User: A histidine sits amid the helices of this binding site, on an HPt domain-containing protein from Puia. What is set against it?

Advisor: A nanobody, numbered here sequentially along its chain. Every structure and binding verdict is a prediction from a computed model, not a measurement.

User: These are the starting sequences.

Target: MQKPLSDMSFIFSDEINGSYVIELYAGDYVMIEETFEDVLREYDVFVERIITTYHEGDAGALKSAVHKIKPLFGFVGLTTLQAQCLQFENSCQTKSCPELANAFVSLKKELLEAKSVIAKEKERLAAFNRLPG

Nanobody: QVQLVESGGGLAKPGGSLRLSCVATGTISSVSIMGWYRQAPGKDRELVAEILSRGTTAYADSVKGRFTISRDDAKNAVYLQMSDLKSEDTAVYYCNIQTFVPVGGRRVLEDYWGQGTRVTVSS

Modelled complex:
């Protein structure tokens, strides 16, 4: 028996701004899944660059690395983390890496946790998109 | 390659109005986020307004009710209508467009910025 069409809805996890994502993609859940896949494919490289530039003490390079990861979060609906990235990027203009230590610990934690959020949501989207429709 | 050309900045009196324009060259995906940011001297760059592909908008609290963002996808353009200008609106304003571009057989997310247009509000 196929699942009733009226019961086929996708609810994003609380960590993702679901209304933002649905609005951005006009409810195209296949495109949303593809975007989550694209982000995951490159995610570790972006995070590794951020961690490396912080430990090298190069606030300018750190700023650039955070700048590059920031739009990924908008496109997967992690809008709070995107805002945090913008604030951190701004702080890199006026602070040295030692002065950024507390903010970096917080950002790094969020960046590492975000990977599992994105990966789980991508799997949930994949399962949803395979349902008869 | 996408390049952003900003215009419309300048000098205004308190209570006045300005309209900022940003036109993108090249191809912009229908899935895009367009926005305006600003940076006052000695301050952090902050989001002023953004507009999503389907027209949903968000504004910084400091500009709500005074500024209106809009987009024209046919022209690859984003606009910021600024009304009731205040001295604290003095800043360099930057256009931002986040979009996908094709690279080989896949899509790559890009974050484009203009060079900025200066807005000065003084009596």
């Amino acid at each position: 028996m196929q699942k009733p069409l009226s019961d086929m809805s996708f609810i994003f996890s609380d960590e993702i701004n679901g209304s933002y994502v649905i609005e951005l993609y006009a409810g195209d859940y296949v495109m949303i899944e593809e975007t989550f896949e694209d982000v995951l494919r490159e995610y570790d490289v972006f995070v590794e660059r951020i961690i490396t530039t912080y430990h090298e003490g190069d606030a300018g390079a750190l700023k650039s690395a955070v700048h590059k990861i920031k739009p990924l979060f908008g496109f997967v609906g992690l809008t709070t983390l995107q805002a945090q990235c913008l604030q951190f990027e701004n702080s890199c203009q006026t602070k040295s890496c030692p002065e950024l230590a507390n903010a970096f610990v917080s950002l790094k934690k969020e960046l590492l946790e975000a990977k599992s959020v994105i990966a789980k949501e991508k799997e949930r989207l994949a399962a949803f998109n395979r349902l008869p429709g | 390659q996408v390049q952003l050309v900003e215009s419309g900045g300048g000098l205004a009196k308190p209570g006045g109005s300005l309209r900022l324009s940003c036109v993108a060259t090249g191809t912009i995906s229908s899935v895009s986020i367009m926005g305006w940011y600003r940076q006052a001297p000695g301050k952090d760059r902050e989001l002023v307004a953004e507009i999503l592909s389907r027209g949903t908008t968000a504004y910084a609290d400091s500009v709500k009710g005074r500024f209106t963002i809009s987009r024209d996808d046919a022209k690859n353009a984003v606009y910021l209508q600024m009304s009731d200008l205040k001295s604290e609106d003095t800043a360099v304003y930057y256009c931002n467009i986040q979009t996908f571009v094709p690279v080989g057989g896949r899509r790559v997310l890009e974050d484009y910025w203009g060079q900025g247009t200066r807005v000065t509000v003084s009596s």

How do they meet?

Advisor: The histidine is target H67, and binder framework residue W113 hydrogen-bonds to it. Binder V31, I33, F100 and L109 gather around target F75, while binder R106, R107 and D111 form salt bridges with target E42, D38 and K70, respectively.

User: What is the verdict on S53→G, F100→H and R107→V: tighter, looser or the same?

Advisor: Looser, by prediction. In the starting design, CDR2's S53 grazes target L24. In CDR3, F100 rests on target T35 and F75, and R107 bonds to target T35 and D38. The mutant has no reliable pose, so its contacts are unknown, but a more polar ring and a lost charge could both matter.

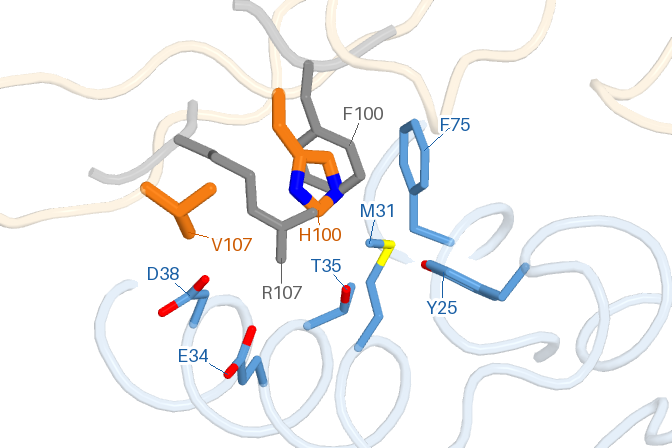
F100→H and R107→V near target T35, D38 and F75, with old side chains gray, new ones orange and target residues blue. The close-ups each come from a single predicted structure, whose polar contacts are dashed; some don't hold up in repeat predictions, and the text doesn't count them.

User: Which way does binding move with S53→W and Q98→M?

Advisor: Downward, in the model, with no dependable pose. CDR3's Q98 lies against target P71 and F75 and hydrogen-bonds to target Q82. Methionine cannot replace that amide, and tryptophan may crowd position 53.

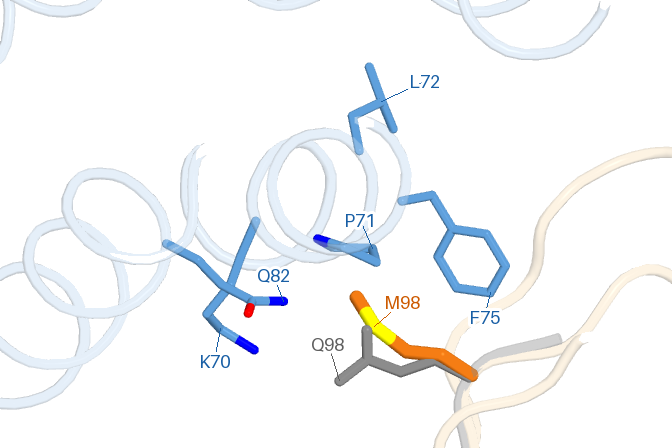
Q98→M near target P71, F75 and Q82, with the mutant laid onto the earlier design's pose.

User: Do I33→N, L52→I and S53→P weaken the hold on the target?

Advisor: No, the predicted hold becomes far firmer, and this mutant becomes the working design. The pose shifts. In CDR1, I33 lies against target Y20, L24 and F75, whereas N33 rests on target P71. In CDR2, position 52 goes from packing against target Y20 and E23 to brushing Y20 and Q82, while P53 settles onto target L24.

Binder framework residue Y37 gains hydrogen bonds to target H67 and E89, although contacts with target M31 and N90 disappear. The new seating may explain the gain, but no single substitution can take the credit.

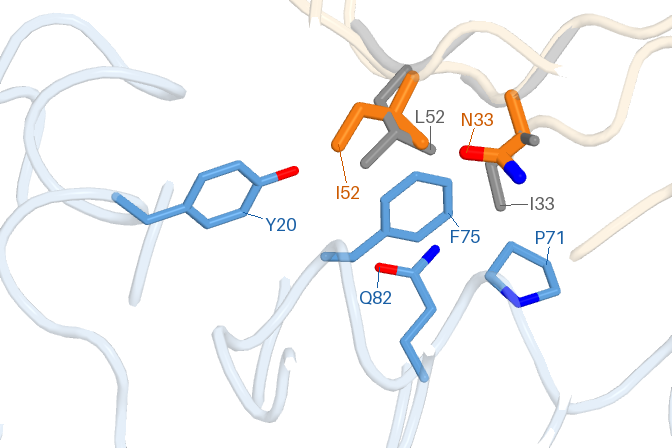
I33→N and L52→I near target Y20, P71, F75 and Q82, with the old binder laid onto the new pose.

User: Is the mutant with I52→L, R106→N and D111→Y better, worse or the same?

Advisor: Far worse, as computed, and its placement is uncertain. In the working design, I52 makes only light contact, CDR3's R106 leans on target R41 despite their like charges, and D111 hydrogen-bonds to target H67. Replacing that small carboxylate with a bulky ring may outweigh any relief from repulsion.

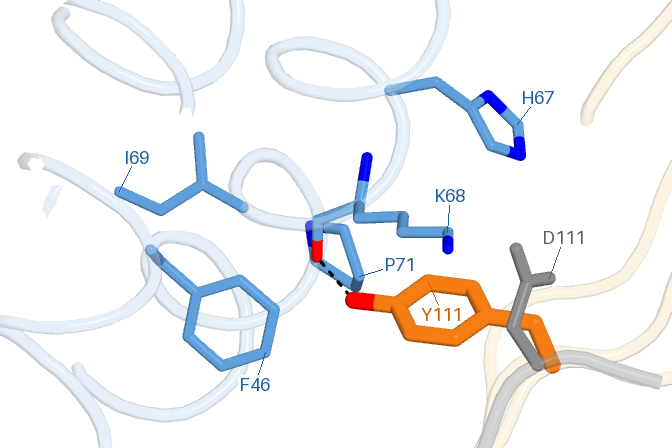
D111→Y near target F46, H67, K68 and P71.

User: Are V31→I, T56→I and R107→G harmful or helpful to the complex?

Advisor: Harmful, the prediction says. V31 fits against target Y25 and F75, but the larger I31 only skims L24 and F75. CDR2's position 56 goes from no steady contact to grazing target A83. G107 keeps just a backbone hydrogen bond to target D38, giving up arginine's salt bridge and its bond to target T35. Binder N96 and R106 also lose their contacts with target H67 and R41.

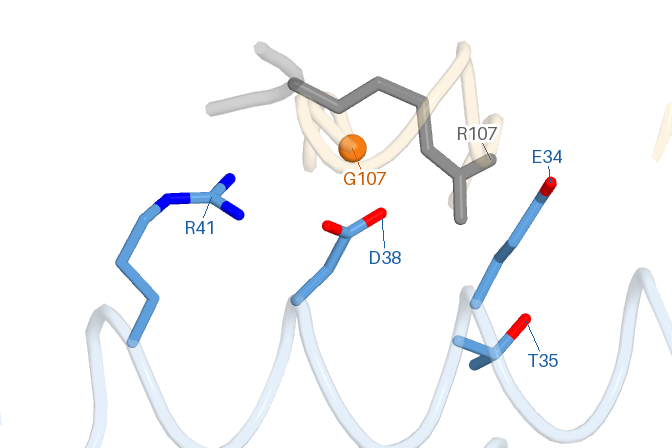
R107→G near target E34, T35, D38 and R41.

User: Do V31→I, Q98→Y and R106→Y make a better binder?

Advisor: No, a much poorer one is predicted, without a trustworthy pose. In the working design, Q98 hydrogen-bonds to both the side chain and backbone of target H67 and packs against P71. Tyrosine probably cannot reproduce that geometry, though disturbing V31 at target F75 or R106 at target R41 may contribute.

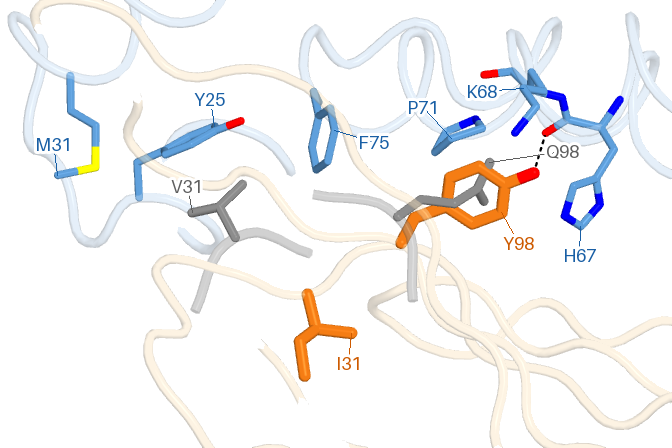
Q98→Y and V31→I near target Y25, H67, P71 and F75.

User: Tighter or looser with N33→T and D111→N?

Advisor: Much looser, in the model, and no pose is convincing. Both substitutions look mild, but threonine puts a branched side chain where N33 meets target P71, and asparagine removes the charge from a hydrogen-bond partner of target H67. Either could be responsible.

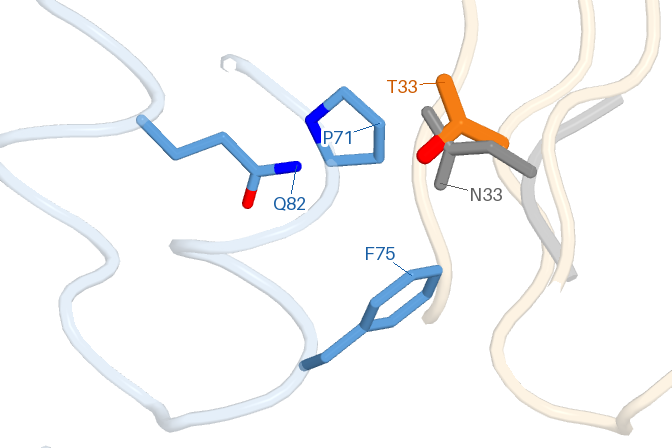
N33→T near target P71, F75 and Q82.

User: Where does binding go with I52→L and Q98→D?

Advisor: Steeply downward, by prediction, with the pose unresolved. Aspartate is shorter than glutamine and lacks its hydrogen-bond donor, so it probably cannot keep both bonds to target H67. The substitution at 52, which only brushes target Y20 and Q82, could also play a part.

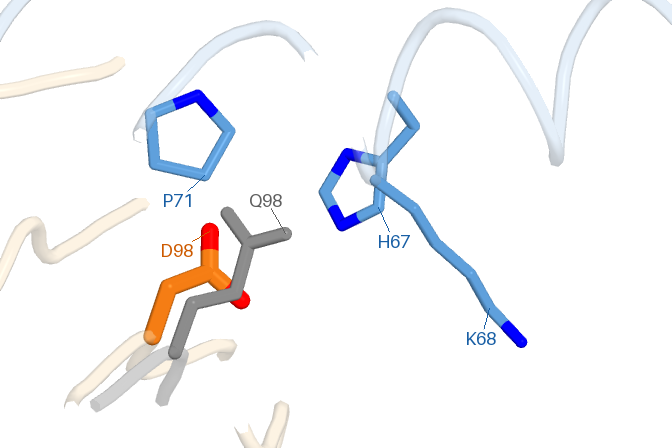
Q98→D near target H67, K68 and P71.

User: Do S32→R, N33→G and E50→Q reduce the hold?

Advisor: Yes, the computed hold is greatly reduced, and there is no reliable pose. Arginine adds bulk and charge where CDR1's S32 grazes target F75, glycine removes the side chain resting on target P71, and glutamine cannot form the salt bridge that CDR2's E50 makes with target K70.

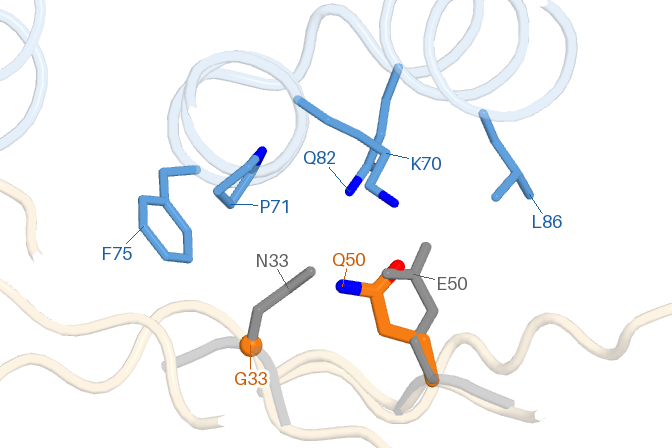
E50→Q and N33→G near target K70, P71 and Q82, with the mutant laid onto the earlier design's pose.

User: How does the mutant with N33→V and V108→E compare with the working design?

Advisor: It is predicted to be far worse. V33 packs against target F75 instead of P71, while CDR3's position 108 makes no steady contact either way. Binder R54 and F100 gain some packing, but binder Y37, L47 and N96 lose hydrogen bonds to target E89, Q93 and H67, respectively. This suggests that N33 supports the overall seating, though the added charge at 108 is not ruled out.

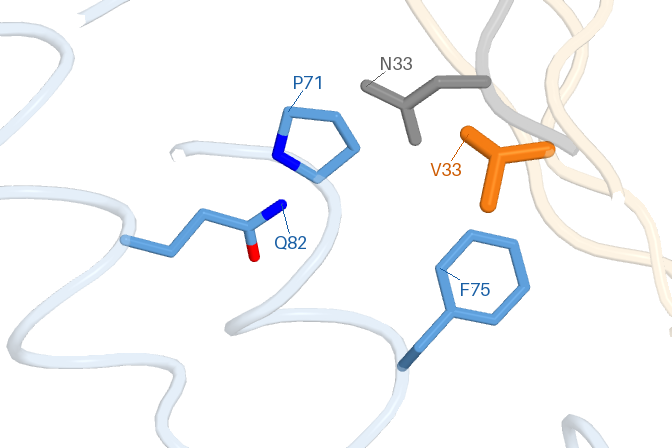
N33→V near target P71, F75 and Q82.

User: Do I52→D and F100→K help or harm?

Advisor: They do great harm, in the model. D52 still brushes target Y20. F100 spreads across target D38, V39, L72 and F75, whereas K100 keeps only F75 and adds a hydrogen bond to T35. Binder R107 gains a salt bridge to target E34, but binder V31 and N33 slip off target F75 and P71. The new polar contacts apparently cannot replace the lost nonpolar packing.

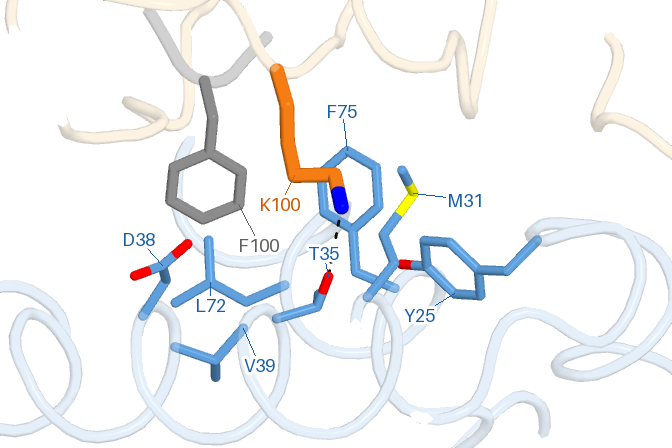
F100→K near target T35, V39, L72 and F75.

User: With S32→F and R107→Y, is this the better binder?

Advisor: No, it is expected to be far poorer, and its pose is uncertain. Tyrosine cannot form R107's salt bridge with target D38, and phenylalanine may not fit where the small S32 skims target F75.

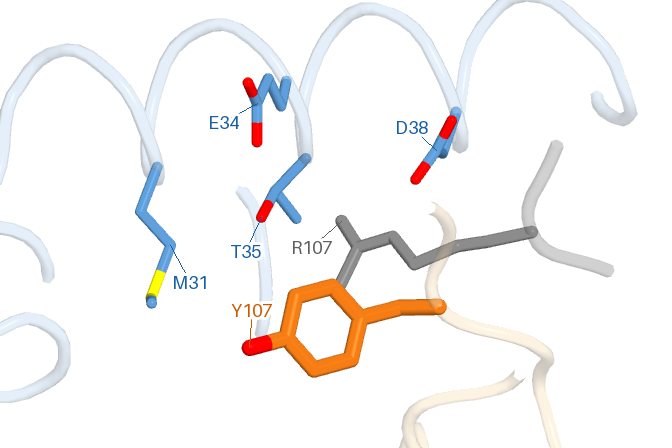
R107→Y near target E34, T35 and D38.

User: What is the verdict on R54→E and L109→R?

Advisor: Much looser predicted binding. CDR2's R54 grazes target E23 and L24, while E54 presses a negative charge against E23. CDR3's L109 packs against target L72, but R109 only skims F46, P71, L72 and F75, a nonpolar patch that seems ill suited to a charge. Binder F100 also loses target D38 and L72, and binder R107 loses its salt bridge.

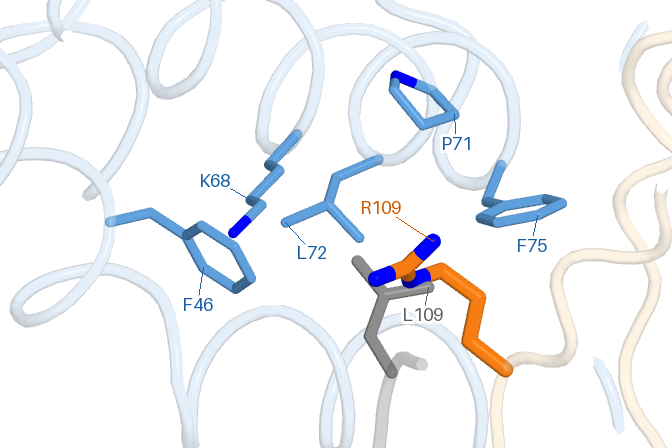
L109→R near target F46, P71, L72 and F75.

User: Which direction does binding take with N33→D, P53→R and D111→Y?

Advisor: Sharply downward, as computed, with no credible pose. Charges replace the neutral side chains lying on target P71 and L24, and target H67 loses its aspartate partner. Any of these might unseat the binder.

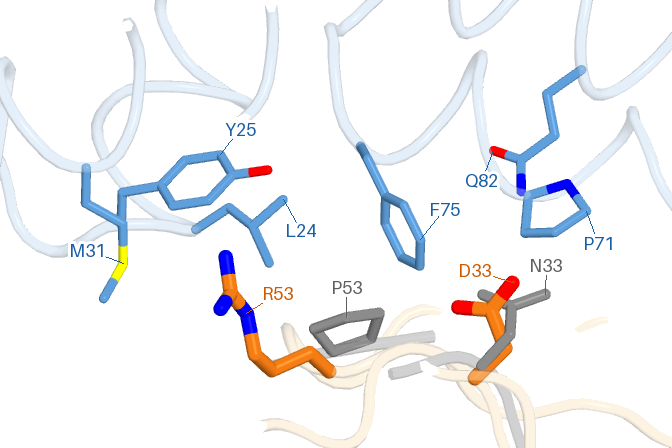
N33→D and P53→R near target L24, P71 and F75, with the mutant laid onto the earlier design's pose.

User: Do V108→T and L109→F loosen the hold?

Advisor: No, the predicted hold becomes firmer, and this is the new working design. Where L109 packs against target L72 alone, F109 covers F46, P71, L72 and F75, and its backbone hydrogen-bonds to target E42. T108 brushes E42, where valine has no steady contact, and binder R54 now packs against target E23. The ring filling the nonpolar patch is the likeliest explanation, though the substitutions are not tested separately.

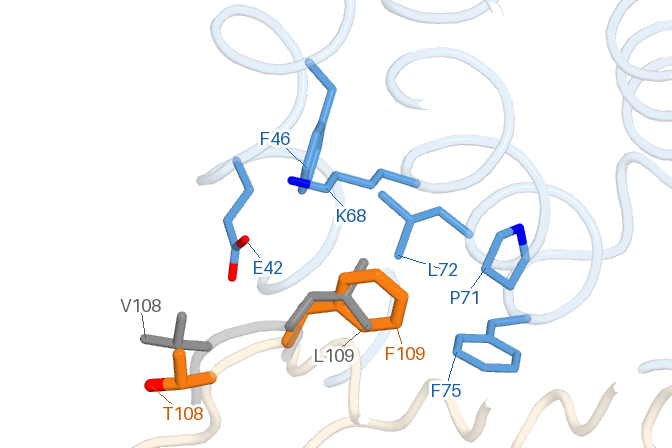
L109→F and V108→T near target E42, F46, P71, L72 and F75.

User: Which design is best overall?

Advisor: That one, carrying I33→N, L52→I, S53→P, V108→T and L109→F. It is predicted to bind far better than the start, with a confidently modelled interface.

Final nanobody: QVQLVESGGGLAKPGGSLRLSCVATGTISSVSNMGWYRQAPGKDRELVAEIIPRGTTAYADSVKGRFTISRDDAKNAVYLQMSDLKSEDTAVYYCNIQTFVPVGGRRTFEDYWGQGTRVTVSS

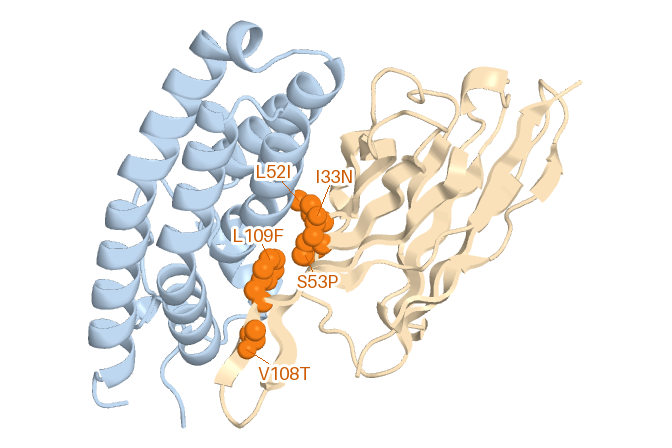
The final complex, with the target pale blue, the binder pale orange and side chains that differ from the start as orange spheres.

User: What does this target want from a binder?

Advisor: The predictions favor nonpolar cover around target F75, with phenylalanines at binder 100 and 109, valine at 31, and proline at 53 against target L24. They favor asparagine at 33 against target P71, and hydrogen-bond partners for target H67 at binder Y37, N96, Q98 and D111. Binder E50, R54 and R107 supply charges opposite to target K70, E23 and D38, respectively.

Since every mutant combines substitutions, the cautions are inferences. The predictions disfavor positive charge at binder 100 or 109, an acid at 54, bulk at 32, and replacing N33, Q98, R107 or D111.